The binder covered a largely helical face of a thioredoxin family protein from Winogradskyella. On this surface, a patch of aromatic and aliphatic side chains was bordered by positively charged arginines and lysines, with strands and loops completing the rim. All structures and binding outcomes described here were predicted by computation, and none was measured.

Target sequence: MKNFLALIIICLVSSSSFSQNIEWEKDYPTALKKAQERKKVLIIYFNDRTNASMERLIKKEIFKSKAFKDISKNSTGLLIESPDNTEKYKFNSRVTSGHNPDKIFPSIKVINYKTNTRLPLLKEFKPSDIEGFLTQLKKLQK

Starting binder, a 79-residue minibinder: QSIIRIIFRIMFQLFFQLLRQLARSRNLSREQIQQMYEMFIDIRIMFAARFADAADDDDDEEEEEQEEEEEEALRELLA

Structure prediction before any mutation:
Amino acid sequence: MKNFLALIIICLVSSSSFSQNIEWEKDYPTALKKAQERKKVLIIYFNDRTNASMERLIKKEIFKSKAFKDISKNSTGLLIESPDNTEKYKFNSRVTSGHNPDKIFPSIKVINYKTNTRLPLLKEFKPSDIEGFLTQLKKLQK
Amino acid sequence: QSIIRIIFRIMFQLFFQLLRQLARSRNLSREQIQQMYEMFIDIRIMFAARFADAADDDDDEEEEEQEEEEEEALRELLA
Repeated sequence: MKNFLALIIICLVSSSSFSQNIEWEKDYPTALKKAQERKKVLIIYFNDRTNASMERLIKKEIFKSKAFKDISKNSTGLLIESPDNTEKYKFNSRVTSGHNPDKIFPSIKVINYKTNTRLPLLKEFKPSDIEGFLTQLKKLQK
Repeated sequence: QSIIRIIFRIMFQLFFQLLRQLARSRNLSREQIQQMYEMFIDIRIMFAARFADAADDDDDEEEEEQEEEEEEALRELLA
């Protein structure tokens, strides 16, 4: 009984990790180093947790999509939770000013350092916006 | 270290001035200038991240304010 329950817990944790696929860094220097050395696609997710319904939509329609899961294998995630610096995360302001100057949360920026390709900031999430974004992600993989 | 920062600051100022001249001349499309601008911004952030070793918050804040002013000036030219 206890051994079977432990196996179920391990499977659940593994399934949860697999379903998200991308590991979100919050420290920009760490994310930048990883993207430049190994996982050449940097995905910057601007999310200040003020719009839970849009957060759920993004997770369902983008992060769980095949196109996003496929590119995540070669991607470094950077989560920017505020347009302002904190004592721990001192580059929020510069990253926001550079890639999200209108401070739109949530939004998504994608940079491919292998090809030096930069997608437009995804800041609206109508079905056509999402489909266009996923099409662009598929092109980055080629 | 401090001389390397000065050299990069000068390089970034010169490159930024080049981007403004290209935007005024209209030799490149607005989309091409925008892509160069985003690449320049990304490089400047990467430099700040790699050489932000000493905790010098006042200097960093002044640099961020100057960077924002330069970026806004270019964005207005591209508008």

At the start, the binder's second helix laid I45, M46, A49 and A52 across the target patch around Y28, P29, L32 and F91. On the same helix, E38 and D42 formed salt bridges with target K109 and R118, respectively. From the third helix, E63, E64 and E67 paired with target R94. Each design was made from, and compared with, the best one so far, called the reference. All mutations were in the binder.

Design 1, M11L+F15R+E67V, was predicted to bind worse than the start. M11 and F15, in the first helix, had made no steady contact with the target, whereas E67 had a salt bridge to target R94 that valine cannot form. That loss was a plausible cause, but the variant could not be placed reliably on the target, and the other mutations may have contributed.

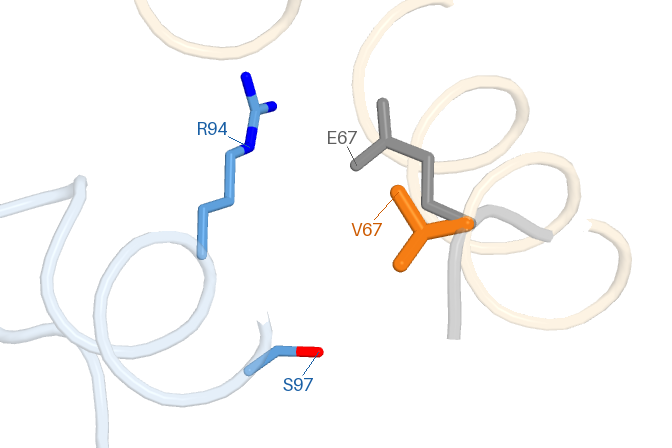
E67V beside target R94 and S97, with the old side chain in gray, the new one in orange and target residues in blue. These views use one predicted model apiece and draw its polar contacts as dashes; only those that persist from model to model count as bonds in the text.

For design 2, M39W+A48M, the predicted effect was negative. M39 had rested against target R118, and A48 against target R94. Both replacements were larger and may have crowded the interface, although no dependable model of the complex emerged to show it.

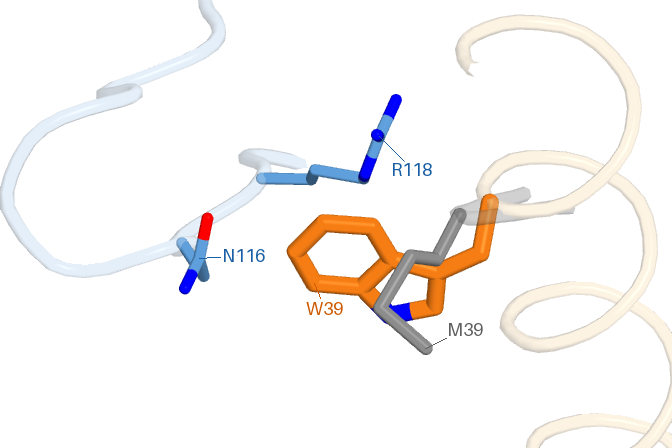
M39W with target N116 and R118.

Design 3 introduced M46L+A49H+R50A, a combination expected to hurt. M46 had touched target L32 and Y113, A49 had sat against target Y28, P29 and F91, and R50 had no lasting partner. Two changes over the hydrophobic patch may have disturbed the fit, but the variant's position was too uncertain to assign blame.

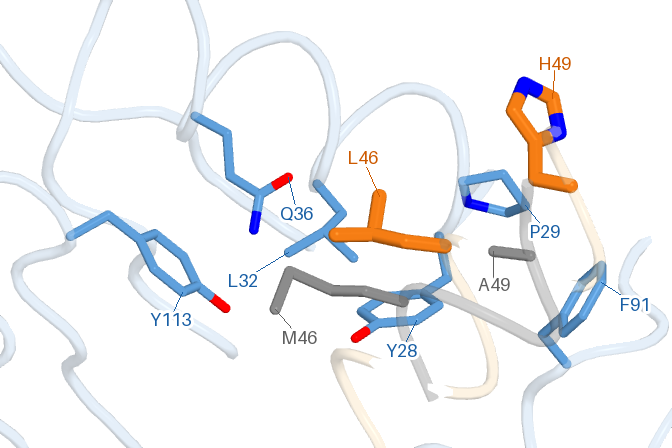
M46L and A49H among target Y28, P29, L32, F91 and Y113.

With D42K+A48F+E67N, design 4 had weaker predicted binding. D42 had hydrogen-bonded to target H99 and Y113 as well as pairing with R118, so lysine would bring like charges together. The other mutations added bulk and removed a negative charge beside target R94. Any of these could explain why no clear binding mode was found.

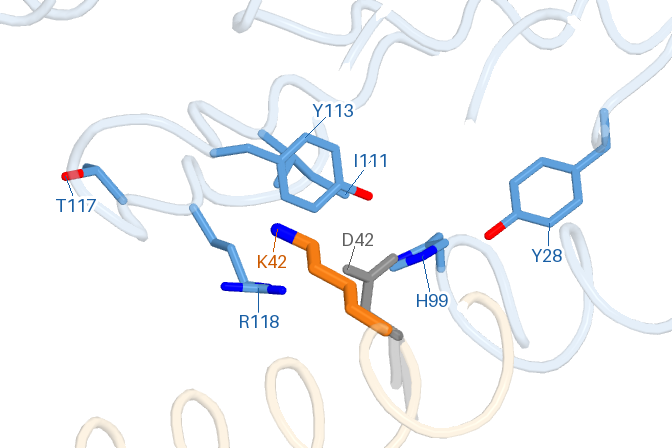
D42K, overlaid on the reference pose, near target H99, Y113 and R118.

Design 5, D42E+I45V+A49H, was predicted to bind better and became the reference. The binder shifted on the target. E42, one methylene longer than aspartate, kept the links to target R118 and Y113, gave up H99 and reached L32. The smaller V45 retained target Y28 and R94 and exchanged V95 for P29, L32 and F91, while H49 touched only P29.

Elsewhere, binder Y37 gained a hydrogen bond to target S97, and E38 added contact with target H99 and a salt bridge to R118. Binder M39 lost its packing against target R118, and E71 its hydrogen bond to S97. The helix may have found a better seat, but no single mutation could be credited. A49H had also appeared in design 3, with different companions and the opposite outcome.

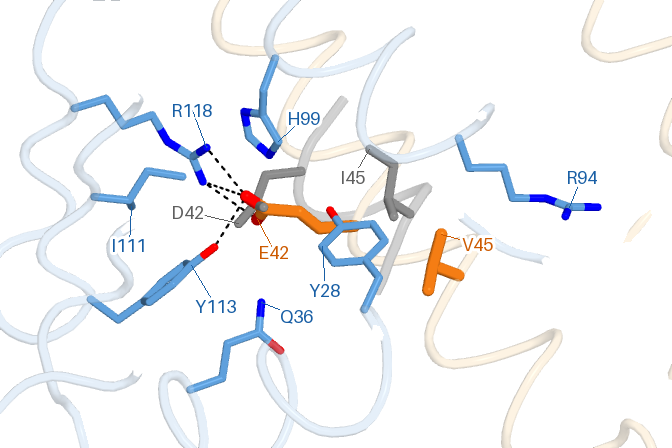
D42E and I45V with target Y28, R94, H99, Y113 and R118.

In design 6, E38R alone was predicted to be severely damaging. E38 had lain against target H99 and bridged both K109 and R118. Arginine probably replaced that attraction with repulsion, and the binder no longer had a well-defined place on the target.

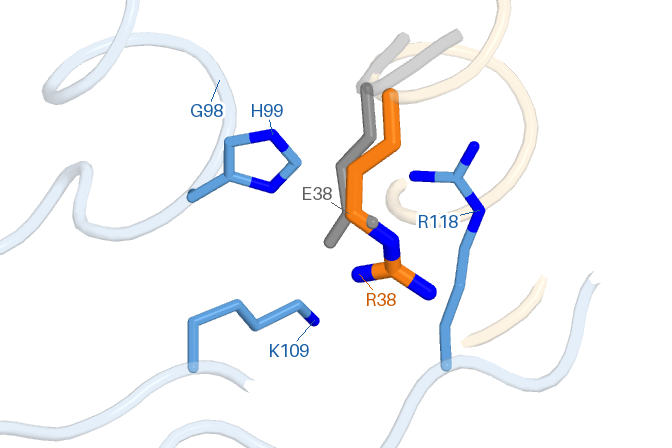
E38R, overlaid on the reference pose, beside target G98, H99, K109 and R118.

Design 7 carried E42R+M46L, and predicted binding was much weaker. E42 had paired with target R118, and M46 had contacted target L32 and K33. No trustworthy complex was obtained. Charge reversal beside R118 seemed the likelier cause, though the leucine's share could not be separated.

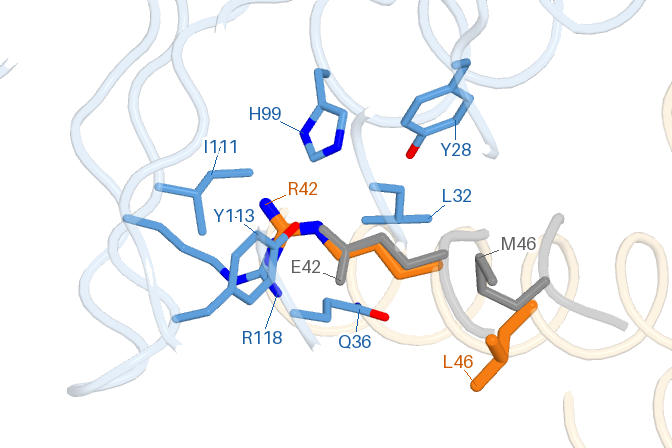
E42R and M46L, overlaid on the reference pose, with target L32, Q36, Y113 and R118.

Y37F+M39R+E42Y, design 8, was expected to hurt greatly. Phenylalanine removed the hydroxyl of Y37, a residue that had hydrogen-bonded to target S97. Tyrosine at 42 removed the charge facing target R118, and arginine added a positive charge at 39, which had only grazed target N116 and R118. The binding mode was unresolved, so a poorer electrostatic match remained an inference.

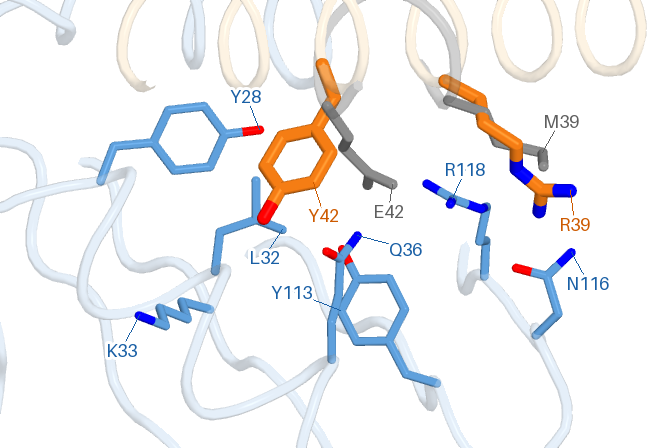
E42Y and M39R, overlaid on the reference pose, near target L32, Y113, N116 and R118.

In design 9, A48V alone was predicted to be highly advantageous, and it was carried into the new reference. Alanine had touched only target F91, whereas valine packed against both F91 and R94. Binder H49 also gained contact with F91, and E71 recovered its hydrogen bond to target S97. The two added methyl groups probably filled space between the aromatic ring and the arginine side chain, steadying the neighboring contacts.

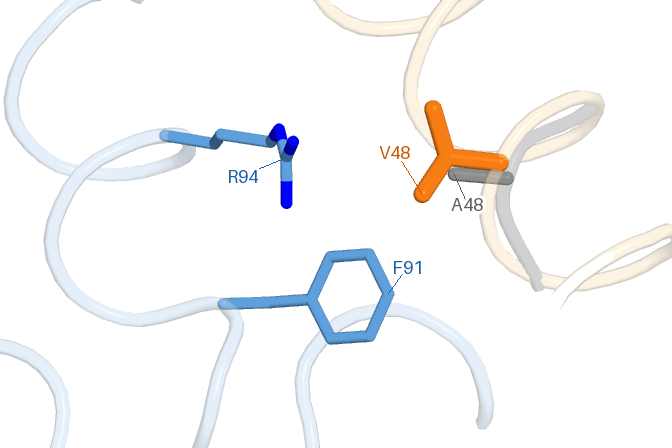
A48V with target F91 and R94.

Design 10, E42D+R44K+E67M, was predicted to bind far worse, and its placement was unreliable. Aspartate shortened the side chain that had reached target L32, Y113 and R118. Methionine removed the salt bridge from E67 to target R94, which binder R44 had only brushed. Aspartate had made good contacts in the starting design, so any cost of shortening presumably depended on the shifted pose.

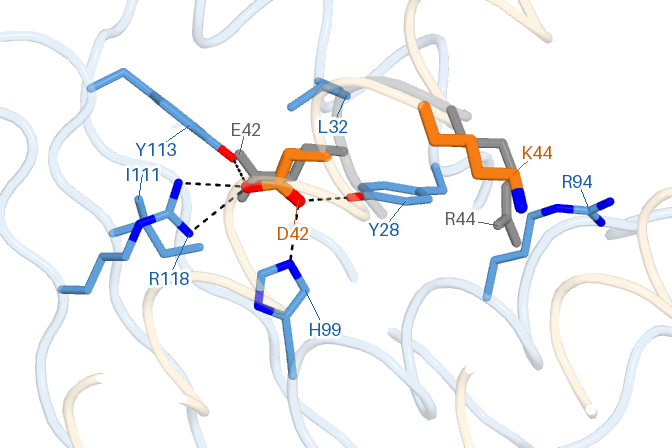
E42D and R44K with target L32, R94, Y113 and R118.

The predicted effect of Q35D+E38T+M46W, design 11, was negative. D35 scarcely reached target R118, against which Q35 had packed. T38 touched target G98 and H99 and hydrogen-bonded to R118, but the glutamate's salt bridges were gone. W46 held no steady contact where methionine had met target L32 and K33.

The binder also moved, pairing its R30 with target D102 and its E71 with target S93, while its Y37, I41 and V45 lost interactions with target S97, G98 and R94, respectively. The new contacts apparently did not make up for the old.

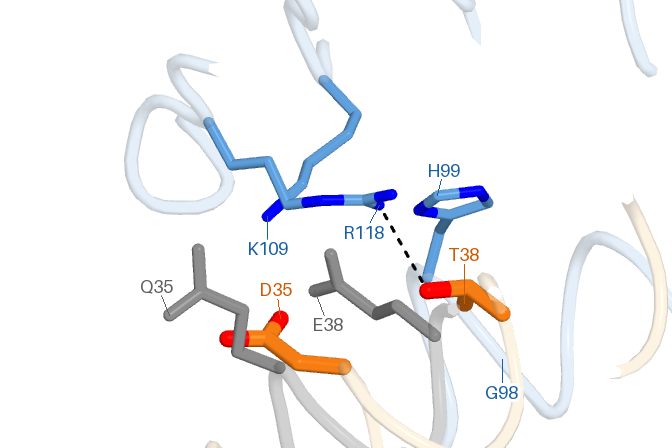
E38T and Q35D beside target G98, H99, K109 and R118.

Design 12 combined E38R+E42D and had far weaker predicted binding, with no convincing bound arrangement. Both glutamates had engaged target R118, and E38 had also engaged K109. Since E38R had been predicted to be severely damaging by itself, this result said little about the aspartate.

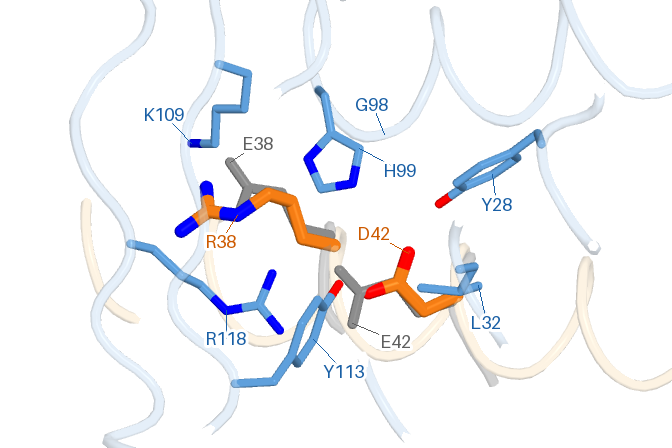
E42D and E38R, overlaid on the reference pose, with target H99, K109, Y113 and R118.

R30Q+E42K, design 13, was predicted to be very damaging. R30 had no stable partner on the target, so suspicion fell on the lysine, which reversed the charge facing target R118. The complex could not be modelled with confidence, as in the other designs with a basic residue at 42.

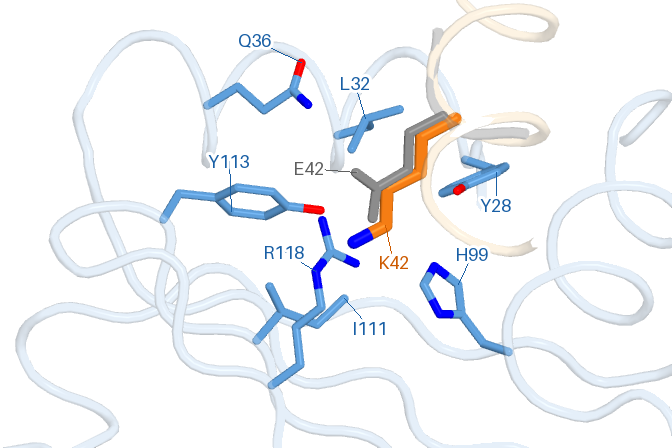
E42K, overlaid on the reference pose, near target L32, H99, Y113 and R118.

For design 14, R30Y+Y37R+E71A, the predicted effect was strongly negative. Position 30 stayed out of steady contact. R37 hydrogen-bonded to the backbone of target S97 but lacked the tyrosine's packing against G98, and A71 only skimmed S97, to which glutamate had been hydrogen-bonded. Binder I41 lost target R94 and H49 lost F91, although E64 gained interactions with target N85 and R94. A looser hold around S97 may have mattered, but the contacts did not fully explain the size of the drop.

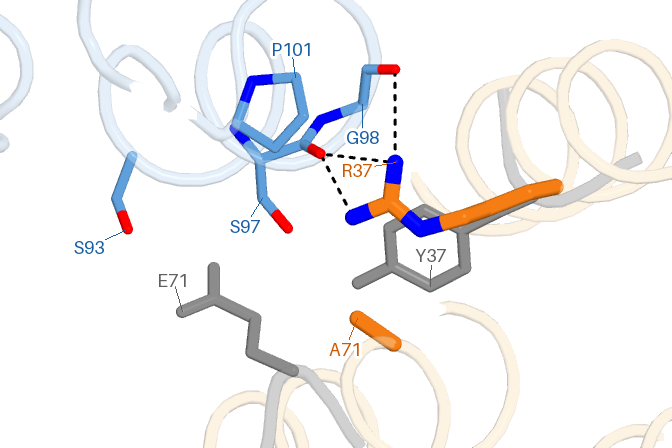
Y37R and E71A with target S93, S97, G98 and P101.

Design 15, I41M+E42A+M46L, was predicted to bind much worse and gave no reliable complex. Alanine could not keep the salt bridge to target R118 or the hydrogen bond to Y113. I41 had packed against target R94 and G98, and M46 against target L32 and K33, so reshaping those two side chains may have added to the loss.

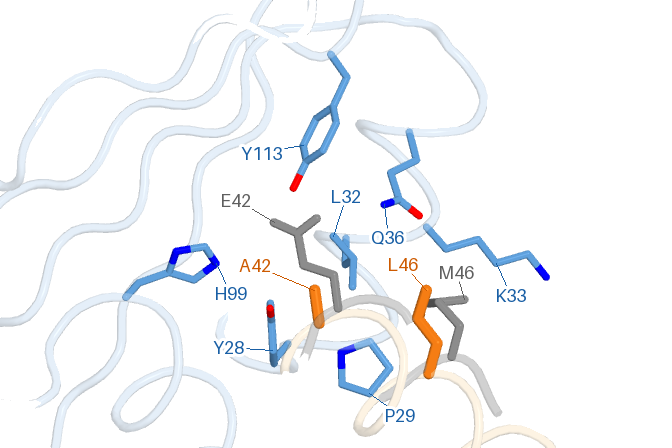
E42A and M46L, overlaid on the reference pose, with target L32, K33, H99 and Y113.

With Y37W+A52E, design 16 was expected to help and became the reference. Y37 had hydrogen-bonded to target S97 and touched G98, while W37 bonded to the S97 backbone, presumably through its indole NH. E52 came lightly against target K90 and F91, where alanine had made no steady contact. Either the larger ring at 37 or a weak attraction between E52 and target K90 could have contributed, but neither mutation was tested alone, and the contacts left the cause unclear.

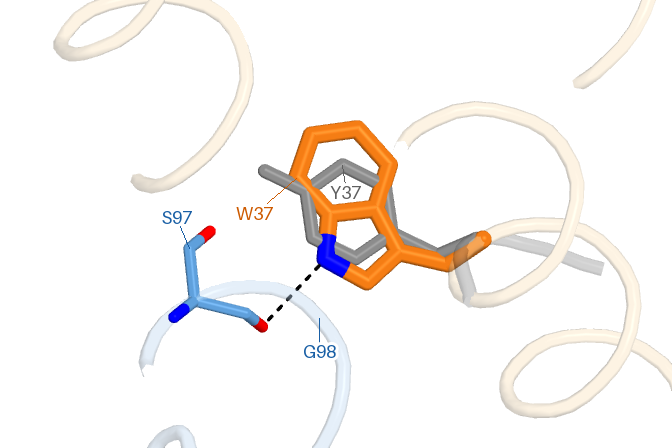
Y37W beside target S97 and G98.

The best design overall was design 16, which carried Y37W+D42E+I45V+A48V+A49H+A52E and was predicted to bind far better than the start.

Final sequence: QSIIRIIFRIMFQLFFQLLRQLARSRNLSREQIQQMWEMFIEIRVMFVHRFEDAADDDDDEEEEEQEEEEEEALRELLA

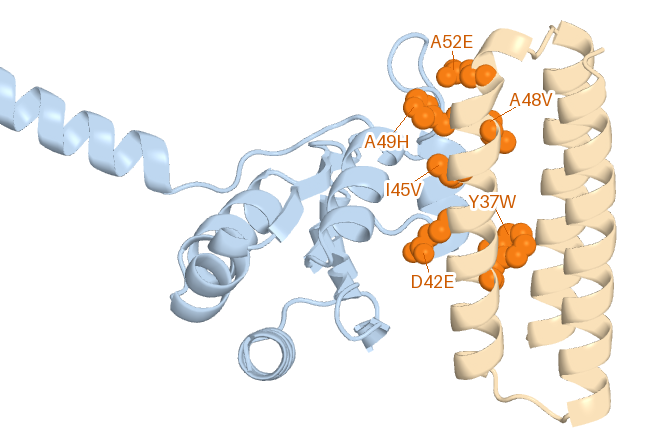
The whole final complex, with the target in pale blue, the binder in pale orange and side chains that differ from the start as orange spheres.

The predictions favored a binder with compact hydrophobic side chains over the target's central patch and acids facing its basic rim. On the second helix, V45 and V48, flanked by I41, M46 and H49, together covered target Y28, P29, L32, F91 and R94. Valine at 48 was the one gain traced to a single mutation. Glutamates at 38 and 42 met target K109, Y113 and R118, and on the third helix E63 and E67 paired with target R94. Binder W37 and E71 supplied hydrogen bonds to target S97.

The clearest thing to avoid was positive charge at binder position 38. The predictions also disfavored designs that removed the acid at 42, 67 or 71, replaced M46, or put a large side chain at 48, although those changes were only seen alongside others.